Student: A phenylalanine on a strand stands out at this site on a PilZ domain-containing protein from Sphingomonas.

The target sequence is: MSRAPRVDVEFLVMLIAADGHETQVVIRDLSASGFRIEHSDDLQAGDLVTLRLDKGRTVHARIQWSLGNEAGGQFLDRDLLASPTVGAT

The starting minibinder is: SNPEVKRLIRNMRRLYRRFRRFLRRRAAAADDEEEEELIERAERILENILAFFEDMLQQMAEQGASPEKFQLIFKIYRIMMRKIMRILGIP

Predicted complex (target, then binder):
Amino acid sequence: MSRAPRVDVEFLVMLIAADGHETQVVIRDLSASGFRIEHSDDLQAGDLVTLRLDKGRTVHARIQWSLGNEAGGQFLDRDLLASPTVGAT
Amino acid sequence: SNPEVKRLIRNMRRLYRRFRRFLRRRAAAADDEEEEELIERAERILENILAFFEDMLQQMAEQGASPEKFQLIFKIYRIMMRKIMRILGIP
Repeated sequence: MSRAPRVDVEFLVMLIAADGHETQVVIRDLSASGFRIEHSDDLQAGDLVTLRLDKGRTVHARIQWSLGNEAGGQFLDRDLLASPTVGAT
Repeated sequence: SNPEVKRLIRNMRRLYRRFRRFLRRRAAAADDEEEEELIERAERILENILAFFEDMLQQMAEQGASPEKFQLIFKIYRIMMRKIMRILGIP
């Protein structure tokens, strides 16, 4: 049985919460649709977050679940492409 | 330096440049500003996906990750890039 590819990683990125709070998180698991992170912050399901990369580039996501010091998220950049206001960020 | 990572980054950049060429041709033919802005957003999103995976591959190479992981990452990258292009009707 073939499943969508998923990979274990150790990828440090900056997470920016909707209120502007920044924290460094570790992506532990990655697929084409989403990710799992380790964090020490107060993330909740439904939160909109930004992952900041080198040179000011960003990827947008929504937190789908949060349990203890882990959270799962879904990439939103594809969905945000359909909105006229995506380019403002 | 890791030759497998260099090869994968070269291949990732080649795919990005192919998709960027498609987008730029479409932008040149665009009828209105809204279509042009959509295409420009798509190009920025593709560039951000490329930057995300380049940064990740660099960190993983420094950590000594296995070659099997690099291939899985490349497969995920291709899927994400193609999903963006499908929104614009490009298979």

What surrounds that residue?

Tutor: The target's Phe11 belongs to a hydrophobic patch with Leu30, Leu53 and Phe75, among others, while its Leu81 sits on a helix. Binder helices 2 and 3 cover these areas. All structures and binding effects here, however plausible, are predictions rather than measurements.

Student: The first round changes the binder by p.Glu47Lys + p.Phe52Glu + p.Asp55Pro + p.Leu72Gln. Glu47 pairs with target Arg57, Phe52 fills the patch, Asp55 meets target Phe11, and Leu72 target Val7. What happens?

Tutor: This is predicted to diminish binding greatly, and no reliable complex emerges. Burying a charge and putting proline in helix 2 are both plausible causes.

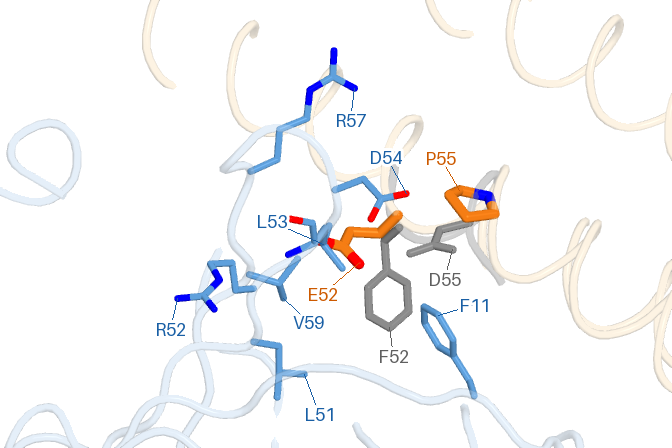
Binder p.Phe52Glu + p.Asp55Pro overlaid on the earlier pose, with old side chains gray, new ones orange and target residues, including Phe11 and Leu53, blue. Dashes in these pictures mark polar contacts in a single prediction; the text counts only contacts that most of the models share.

Student: What about p.Arg41His + p.Glu47Phe + p.Met56Ala + p.Leu72Glu? On the target, the old residues meet Leu81 and Val86; Arg57; Val9, Phe11 and Leu30; and Val7, respectively.

Tutor: It is expected to hurt. Ala56 reaches only target Phe11, and His41 merely grazes the target helix. Phe47 and Glu72 keep their neighbors, but the salt bridge goes. Thinner hydrophobic contact may contribute.

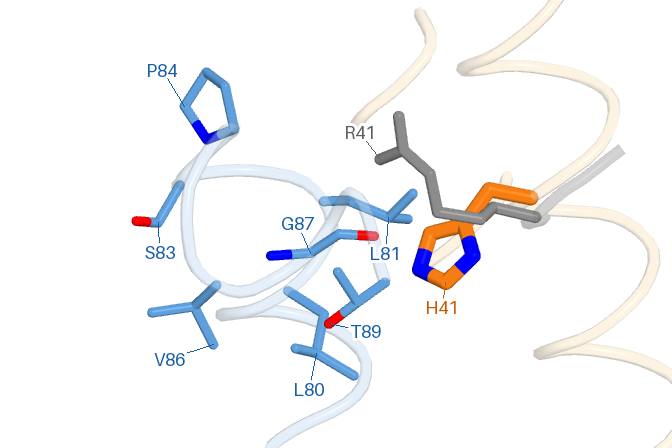
Binder p.Arg41His near target Leu80, Leu81 and Val86.

Student: And p.Asn48Gln + p.Met56His? Asn48 hydrogen-bonds to the backbone of target Thr58, and Met56 lies against target Val9, Phe11 and Leu30.

Tutor: The pair is predicted to be very harmful, leaving the binder without a dependable placement. Polar histidine may suit that greasy surface poorly, and the longer glutamine may miss the backbone.

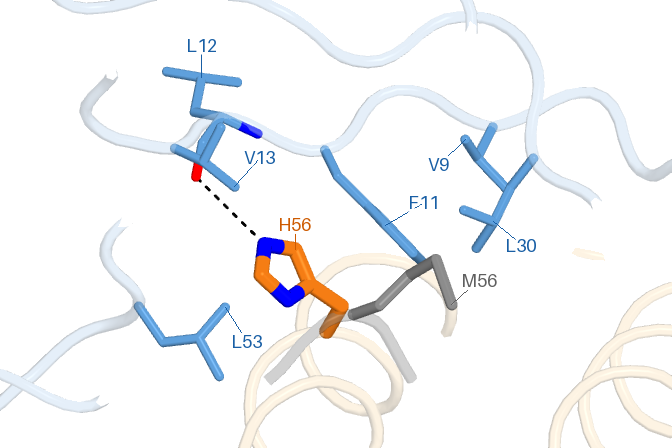
Binder p.Met56His near target Val9, Phe11 and Leu30.

Student: How does p.Glu47Lys + p.Met56Leu fare? It alters the salt bridge to target Arg57 and that same methionine beside target Phe11.

Tutor: It is predicted to boost binding, so both replacements enter the parent sequence, the best design so far and the basis for comparison. Lys47 has no stable partner, Leu56 touches target Val9 and Phe11, and binder Arg44 gains a hydrogen bond to the backbone of target Gly87. Leucine, hydrophobic and less flexible than methionine, may fit better, though its effect is not isolated.

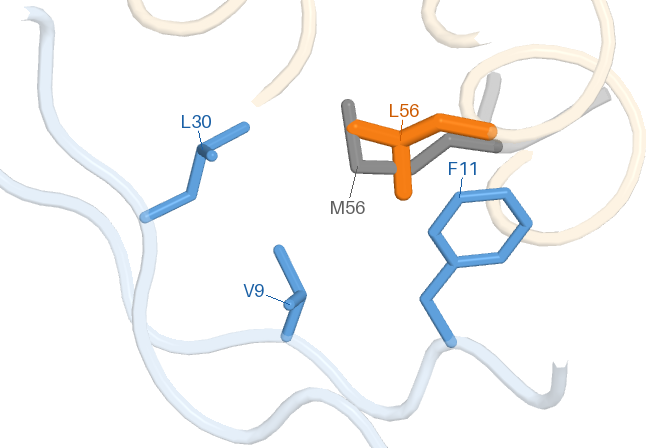
Binder p.Met56Leu near target Val9, Phe11 and Leu30.

Student: Next is p.Arg44Tyr + p.Ile45Phe. Arg44 makes that backbone bond, and Ile45 nestles against target Leu76, Leu81 and Val86.

Tutor: This is predicted to diminish binding. Tyr44 loses the bond, Phe45 meets target Asp77, Leu80 and Leu81, and binder Phe52 parts from target Leu30. The rings may nudge helix 2 out of position.

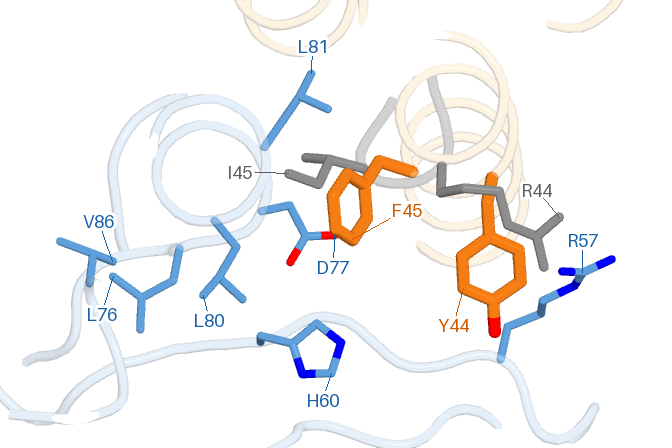
Binder p.Arg44Tyr + p.Ile45Phe near target Arg57, Asp77 and Leu81.

Student: What of p.Leu56Phe + p.Ile79Lys? Leu56 covers target Val9 and Phe11, while Ile79, on helix 3, touches target Pro5 and Ala32.

Tutor: They are expected to hurt badly. Phe56 adds target Leu30, but Lys79 keeps only target Ala32, and binder Asn48 loses packing against target Thr58 and Val59. A bulkier residue may gain contact locally while loosening it elsewhere.

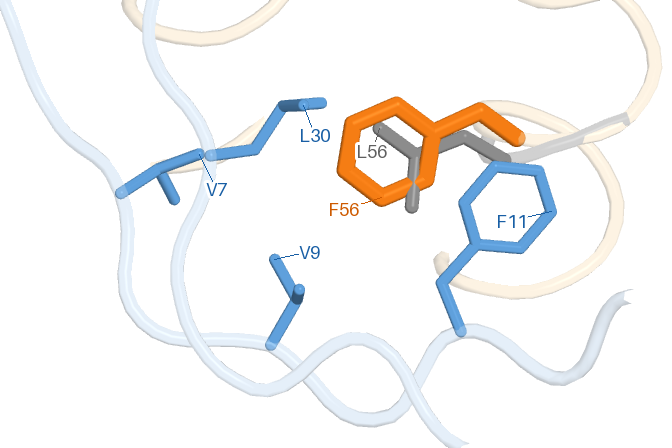
Binder p.Leu56Phe near target Val9, Phe11 and Leu30.

Student: Then comes p.Arg41Lys + p.Arg44His + p.Phe52Tyr + p.Ile79Val. The arginines bond to the target backbone at Leu81, Ser83 and Gly87, Phe52 occupies the patch, and Ile79 meets target Pro5 and Ala32.

Tutor: The combination is predicted to be very harmful, with no trustworthy arrangement to inspect. Tyrosine's hydroxyl may be costly to bury, though the other replacements could share the blame.

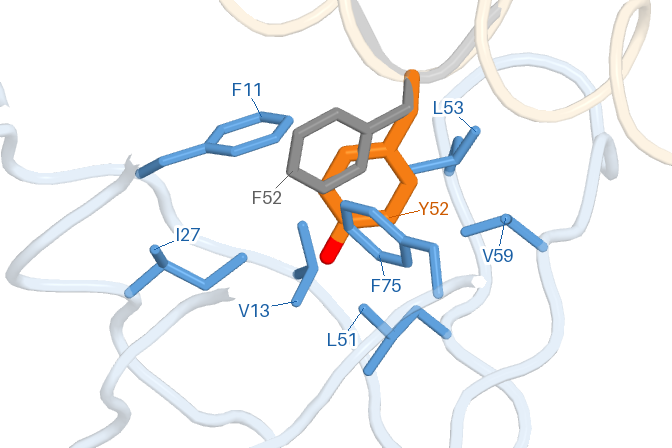
Binder p.Phe52Tyr overlaid on the earlier pose near target Phe11, Ile27 and Phe75.

Student: And p.Ile45Asn + p.Lys75Ser? Ile45 rests against target Leu76, Leu81 and Val86, and Lys75 against target Pro5.

Tutor: These are predicted to diminish binding sharply. Asn45 hydrogen-bonds to the backbone of target Leu80, and Ser75 hardly reaches the proline. The new bond probably cannot repay the lost hydrophobic contact.

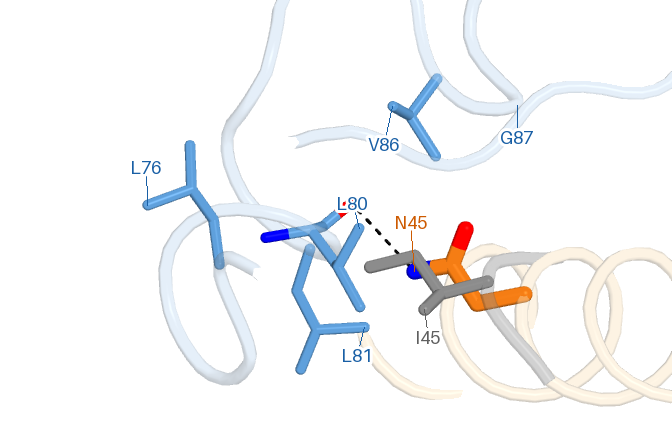
Binder p.Ile45Asn near target Leu76, Leu80 and Leu81.

Student: What about p.Gln58Arg + p.Ile79Glu + p.Lys83Asn + p.Ile87Val? Gln58 has no regular partner; the others' target neighbors are Pro5 and Ala32; faintly, Ala32 and Ser33; and Leu76 and Leu81.

Tutor: The set is expected to help, and it joins the parent sequence. Val87 meets target Arg78, Leu81 and Ala82, Glu79 keeps target Ala32, Asn83 brushes target Arg78, and Arg58 stays free. Less positive charge near that target arginine may be useful, but no replacement is isolated. Binder Arg41 and Arg44 lose their backbone bonds, which suggests these are dispensable.

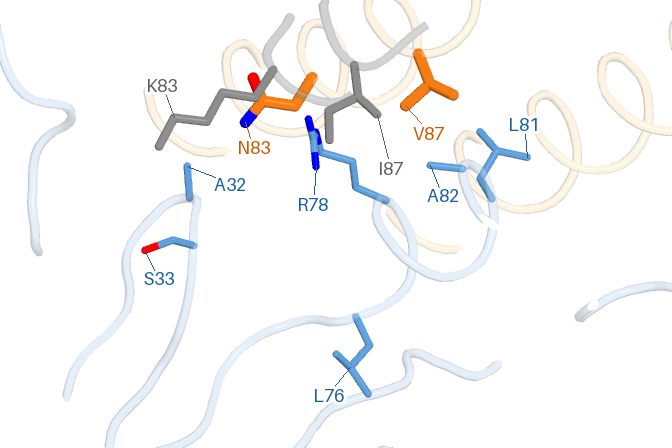
Binder p.Lys83Asn + p.Ile87Val near target Arg78, Leu81 and Ala82.

Student: Now take p.Arg44Glu + p.Tyr77Phe. Arg44 just skims target Arg57, and Tyr77 has no lasting target contact.

Tutor: This is predicted to be neutral, so the parent sequence stays. Glu44 forms a salt bridge with target Arg57, perhaps too exposed to water to add much.

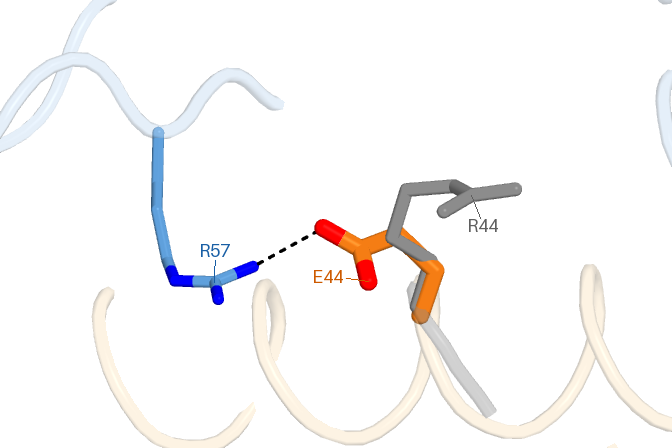
Binder p.Arg44Glu near target Arg57.

Student: How about p.Arg41Trp + p.Asn48Tyr + p.Ile73Val + p.Ile84Tyr? Asn48 hydrogen-bonds to target Arg57 and Thr58; the others touch target Leu81, Val7 and Arg78, respectively.

Tutor: That is expected to hurt severely. Tyr48 keeps its neighbors without the hydrogen bonds, and Trp41 finds no steady partner. Val73 retains its contact, and Tyr84 bonds to the backbone of target Leu76. The lost bonds and added bulk are likely suspects.

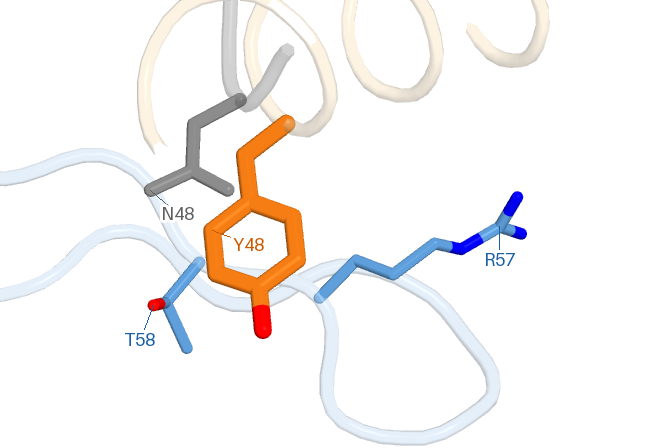
Binder p.Asn48Tyr near target Arg57 and Thr58.

Student: And p.Asp55Gln + p.Ile73Ala, where the old residues touch target Phe11 and Val7, respectively?

Tutor: They are predicted to leave binding about the same and are not kept. Gln55 adds target Leu53 and a bond to the backbone of target Asp54, while Ala73 loses its contact. Gain and loss may cancel.

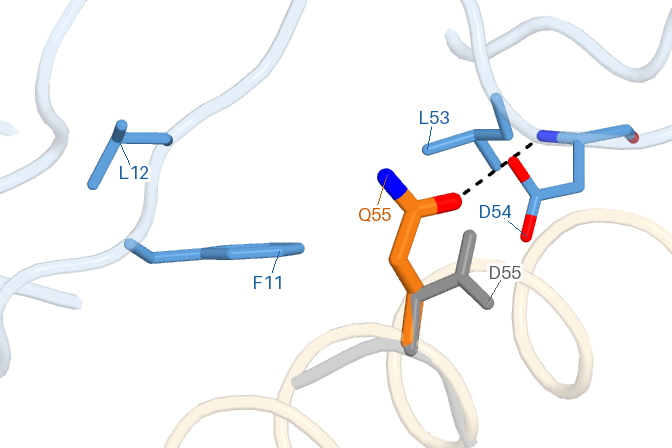
Binder p.Asp55Gln near target Phe11, Leu53 and Asp54.

Student: What does p.Ala27Leu + p.Leu38Gln do? Ala27, on helix 1, is outside the interface, and Leu38 leans on target Leu81.

Tutor: It is predicted to be harmless, with no gain to carry forward. Leu27 stays uninvolved, while Gln38 touches the same leucine and bonds to its backbone, perhaps an even trade.

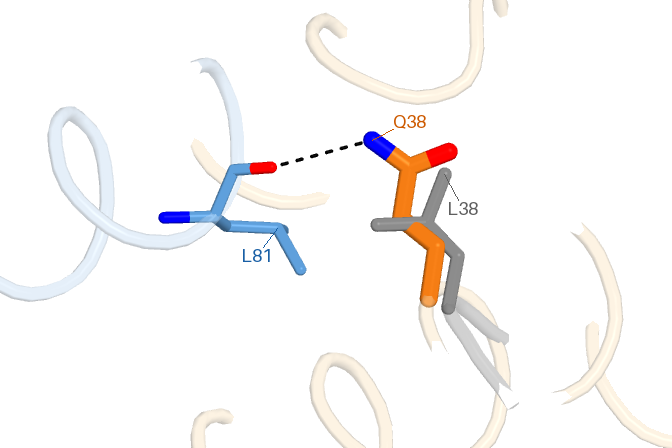
Binder p.Leu38Gln near target Leu81.

Student: Next is p.Leu38Ile + p.Phe52Lys. Leu38 meets target Leu81, and Phe52 meets target Phe11, Ile27, Leu30, Leu53, Val59 and Phe75.

Tutor: This is predicted to diminish binding drastically, and no convincing complex forms. As with glutamate and tyrosine, the patch probably resists a charged or polar group at binder position 52.

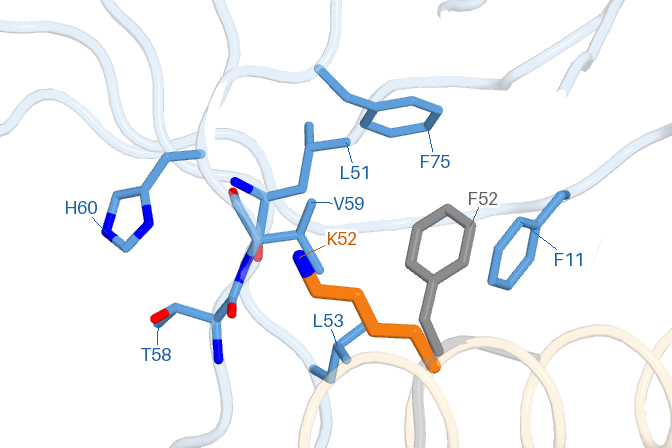
Binder p.Phe52Lys overlaid on the earlier pose near target Phe11, Leu53 and Phe75.

Student: And p.Ala42Glu + p.Leu56Met + p.Gln63Lys + p.Leu72Arg? Their target partners are Leu81; Val9 and Phe11; the Glu10 backbone; and Pro5 and Val7.

Tutor: The round is predicted to be harmful. Lys63 touches target Glu10 without the former hydrogen bond, Met56 trades target Val9 for Leu30, and Glu42 and Arg72 put charges beside target Leu81 and Val7. Any of these could contribute.

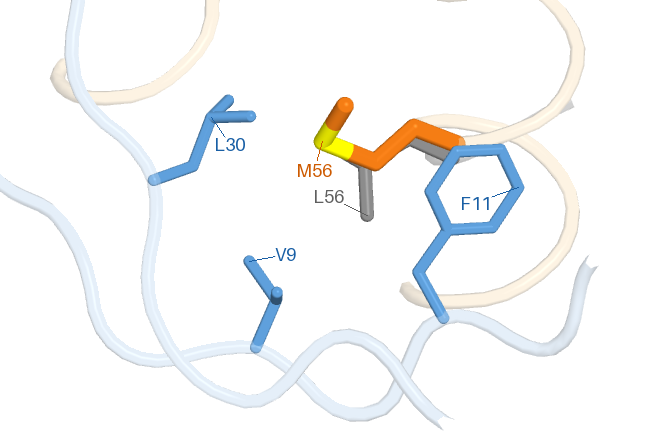
Binder p.Leu56Met near target Val9, Phe11 and Leu30.

Student: What about p.Phe53Ile + p.Ile84Trp? Phe53 contacts target Leu30, and Ile84 target Arg78.

Tutor: The pair is expected to hurt greatly. Trp84 spreads across target Asp77, Arg78 and Leu81, but Ile53 scarcely reaches target Leu30, and binder Phe52 loses it. Tryptophan may prop the binder away as isoleucine leaves a gap.

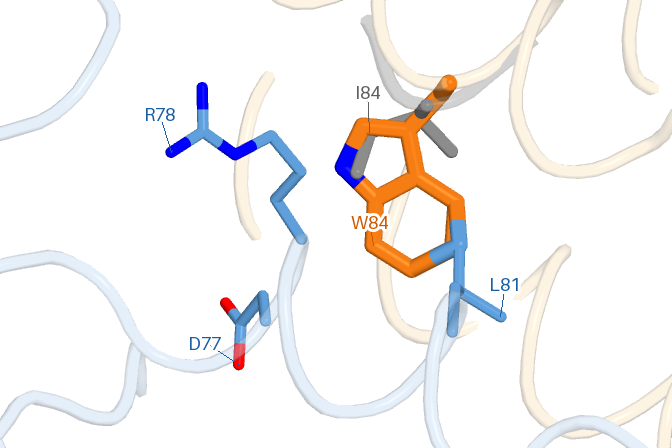
Binder p.Ile84Trp near target Asp77, Arg78 and Leu81.

Student: Consider p.Leu38Gly + p.Lys75Gln. Leu38 lies on target Leu81, and Lys75 grazes target Pro5.

Tutor: These are expected neither to help nor to hurt, and the parent sequence stands. Both new residues only brush those partners, suggesting peripheral positions.

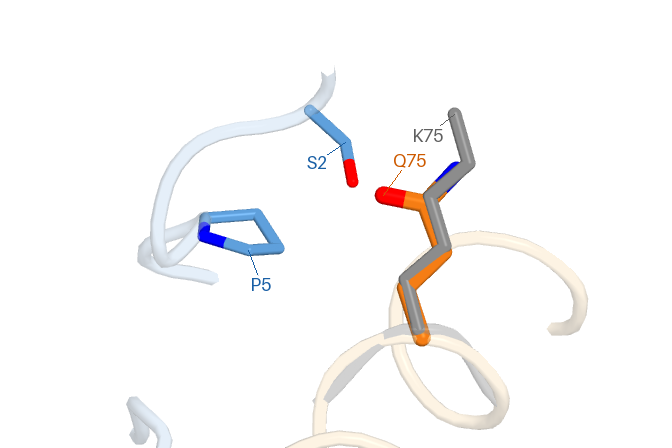
Binder p.Lys75Gln near target Ser2 and Pro5.

Student: And p.Tyr16Phe + p.Phe22Leu + p.Arg44Asp + p.Leu72Gln? The helix 1 aromatics lack steady target contacts, Arg44 skims target Arg57, and Leu72 covers target Pro5 and Val7.

Tutor: They are predicted to be harmless but no better, and are not kept. Gln72 retains both contacts, while binder Asp44 and Arg58 form salt bridges with target Arg57 and Asp54. Again, surface charge pairs seem to add little.

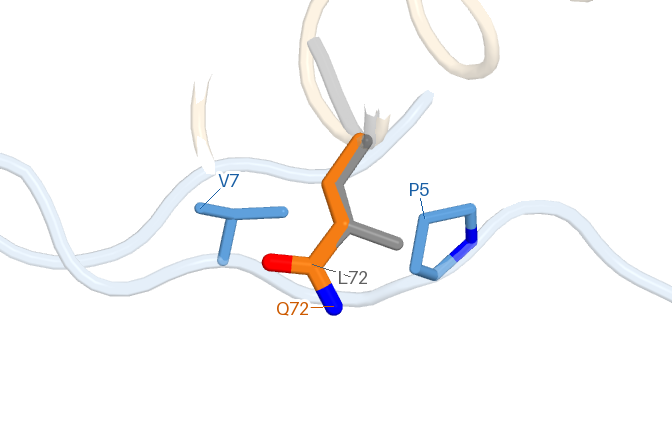
Binder p.Leu72Gln near target Pro5 and Val7.

Student: Which design comes out best?

Tutor: It carries p.Glu47Lys + p.Met56Leu + p.Gln58Arg + p.Ile79Glu + p.Lys83Asn + p.Ile87Val. Together these are predicted to boost binding over the start, with a confidently modelled interface.

Its sequence is: SNPEVKRLIRNMRRLYRRFRRFLRRRAAAADDEEEEELIERAERILKNILAFFEDLLRQMAEQGASPEKFQLIFKIYREMMRNIMRVLGIP

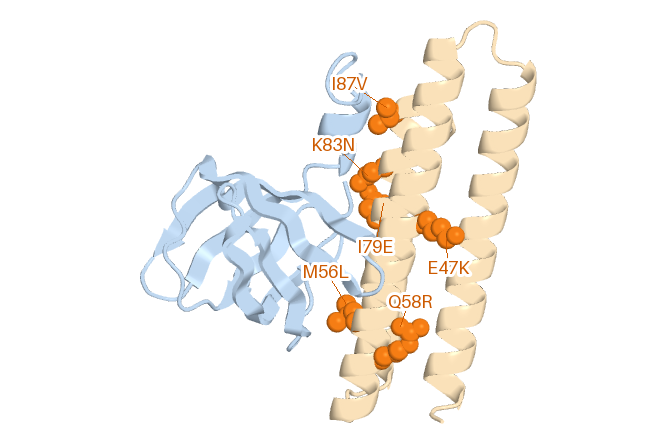
The final complex, with the target pale blue, the binder pale orange and side chains differing from the start as orange spheres.

Student: So what does this target want from a binder?

Tutor: Because replacements come in groups, individual roles are inferences. The predictions favor a hydrophobic center on binder helix 2: Phe52 in the patch, Phe53 against target Leu30, and leucine at 56 beside target Val9 and Phe11. They also favor Asn48 and Gln63 hydrogen-bonding to the target backbone, and modest aliphatic side chains at binder positions 45, 84 and 87 against the target helix, perhaps with less positive charge near target Arg78. Binder positions 38 and 72 tolerate some variety, and extra salt bridges bring no evident gain. The predictions disfavor charged or polar groups at 52, asparagine at 45, and bulky rings at 45, 48, 56 or 84, even when new contacts appear.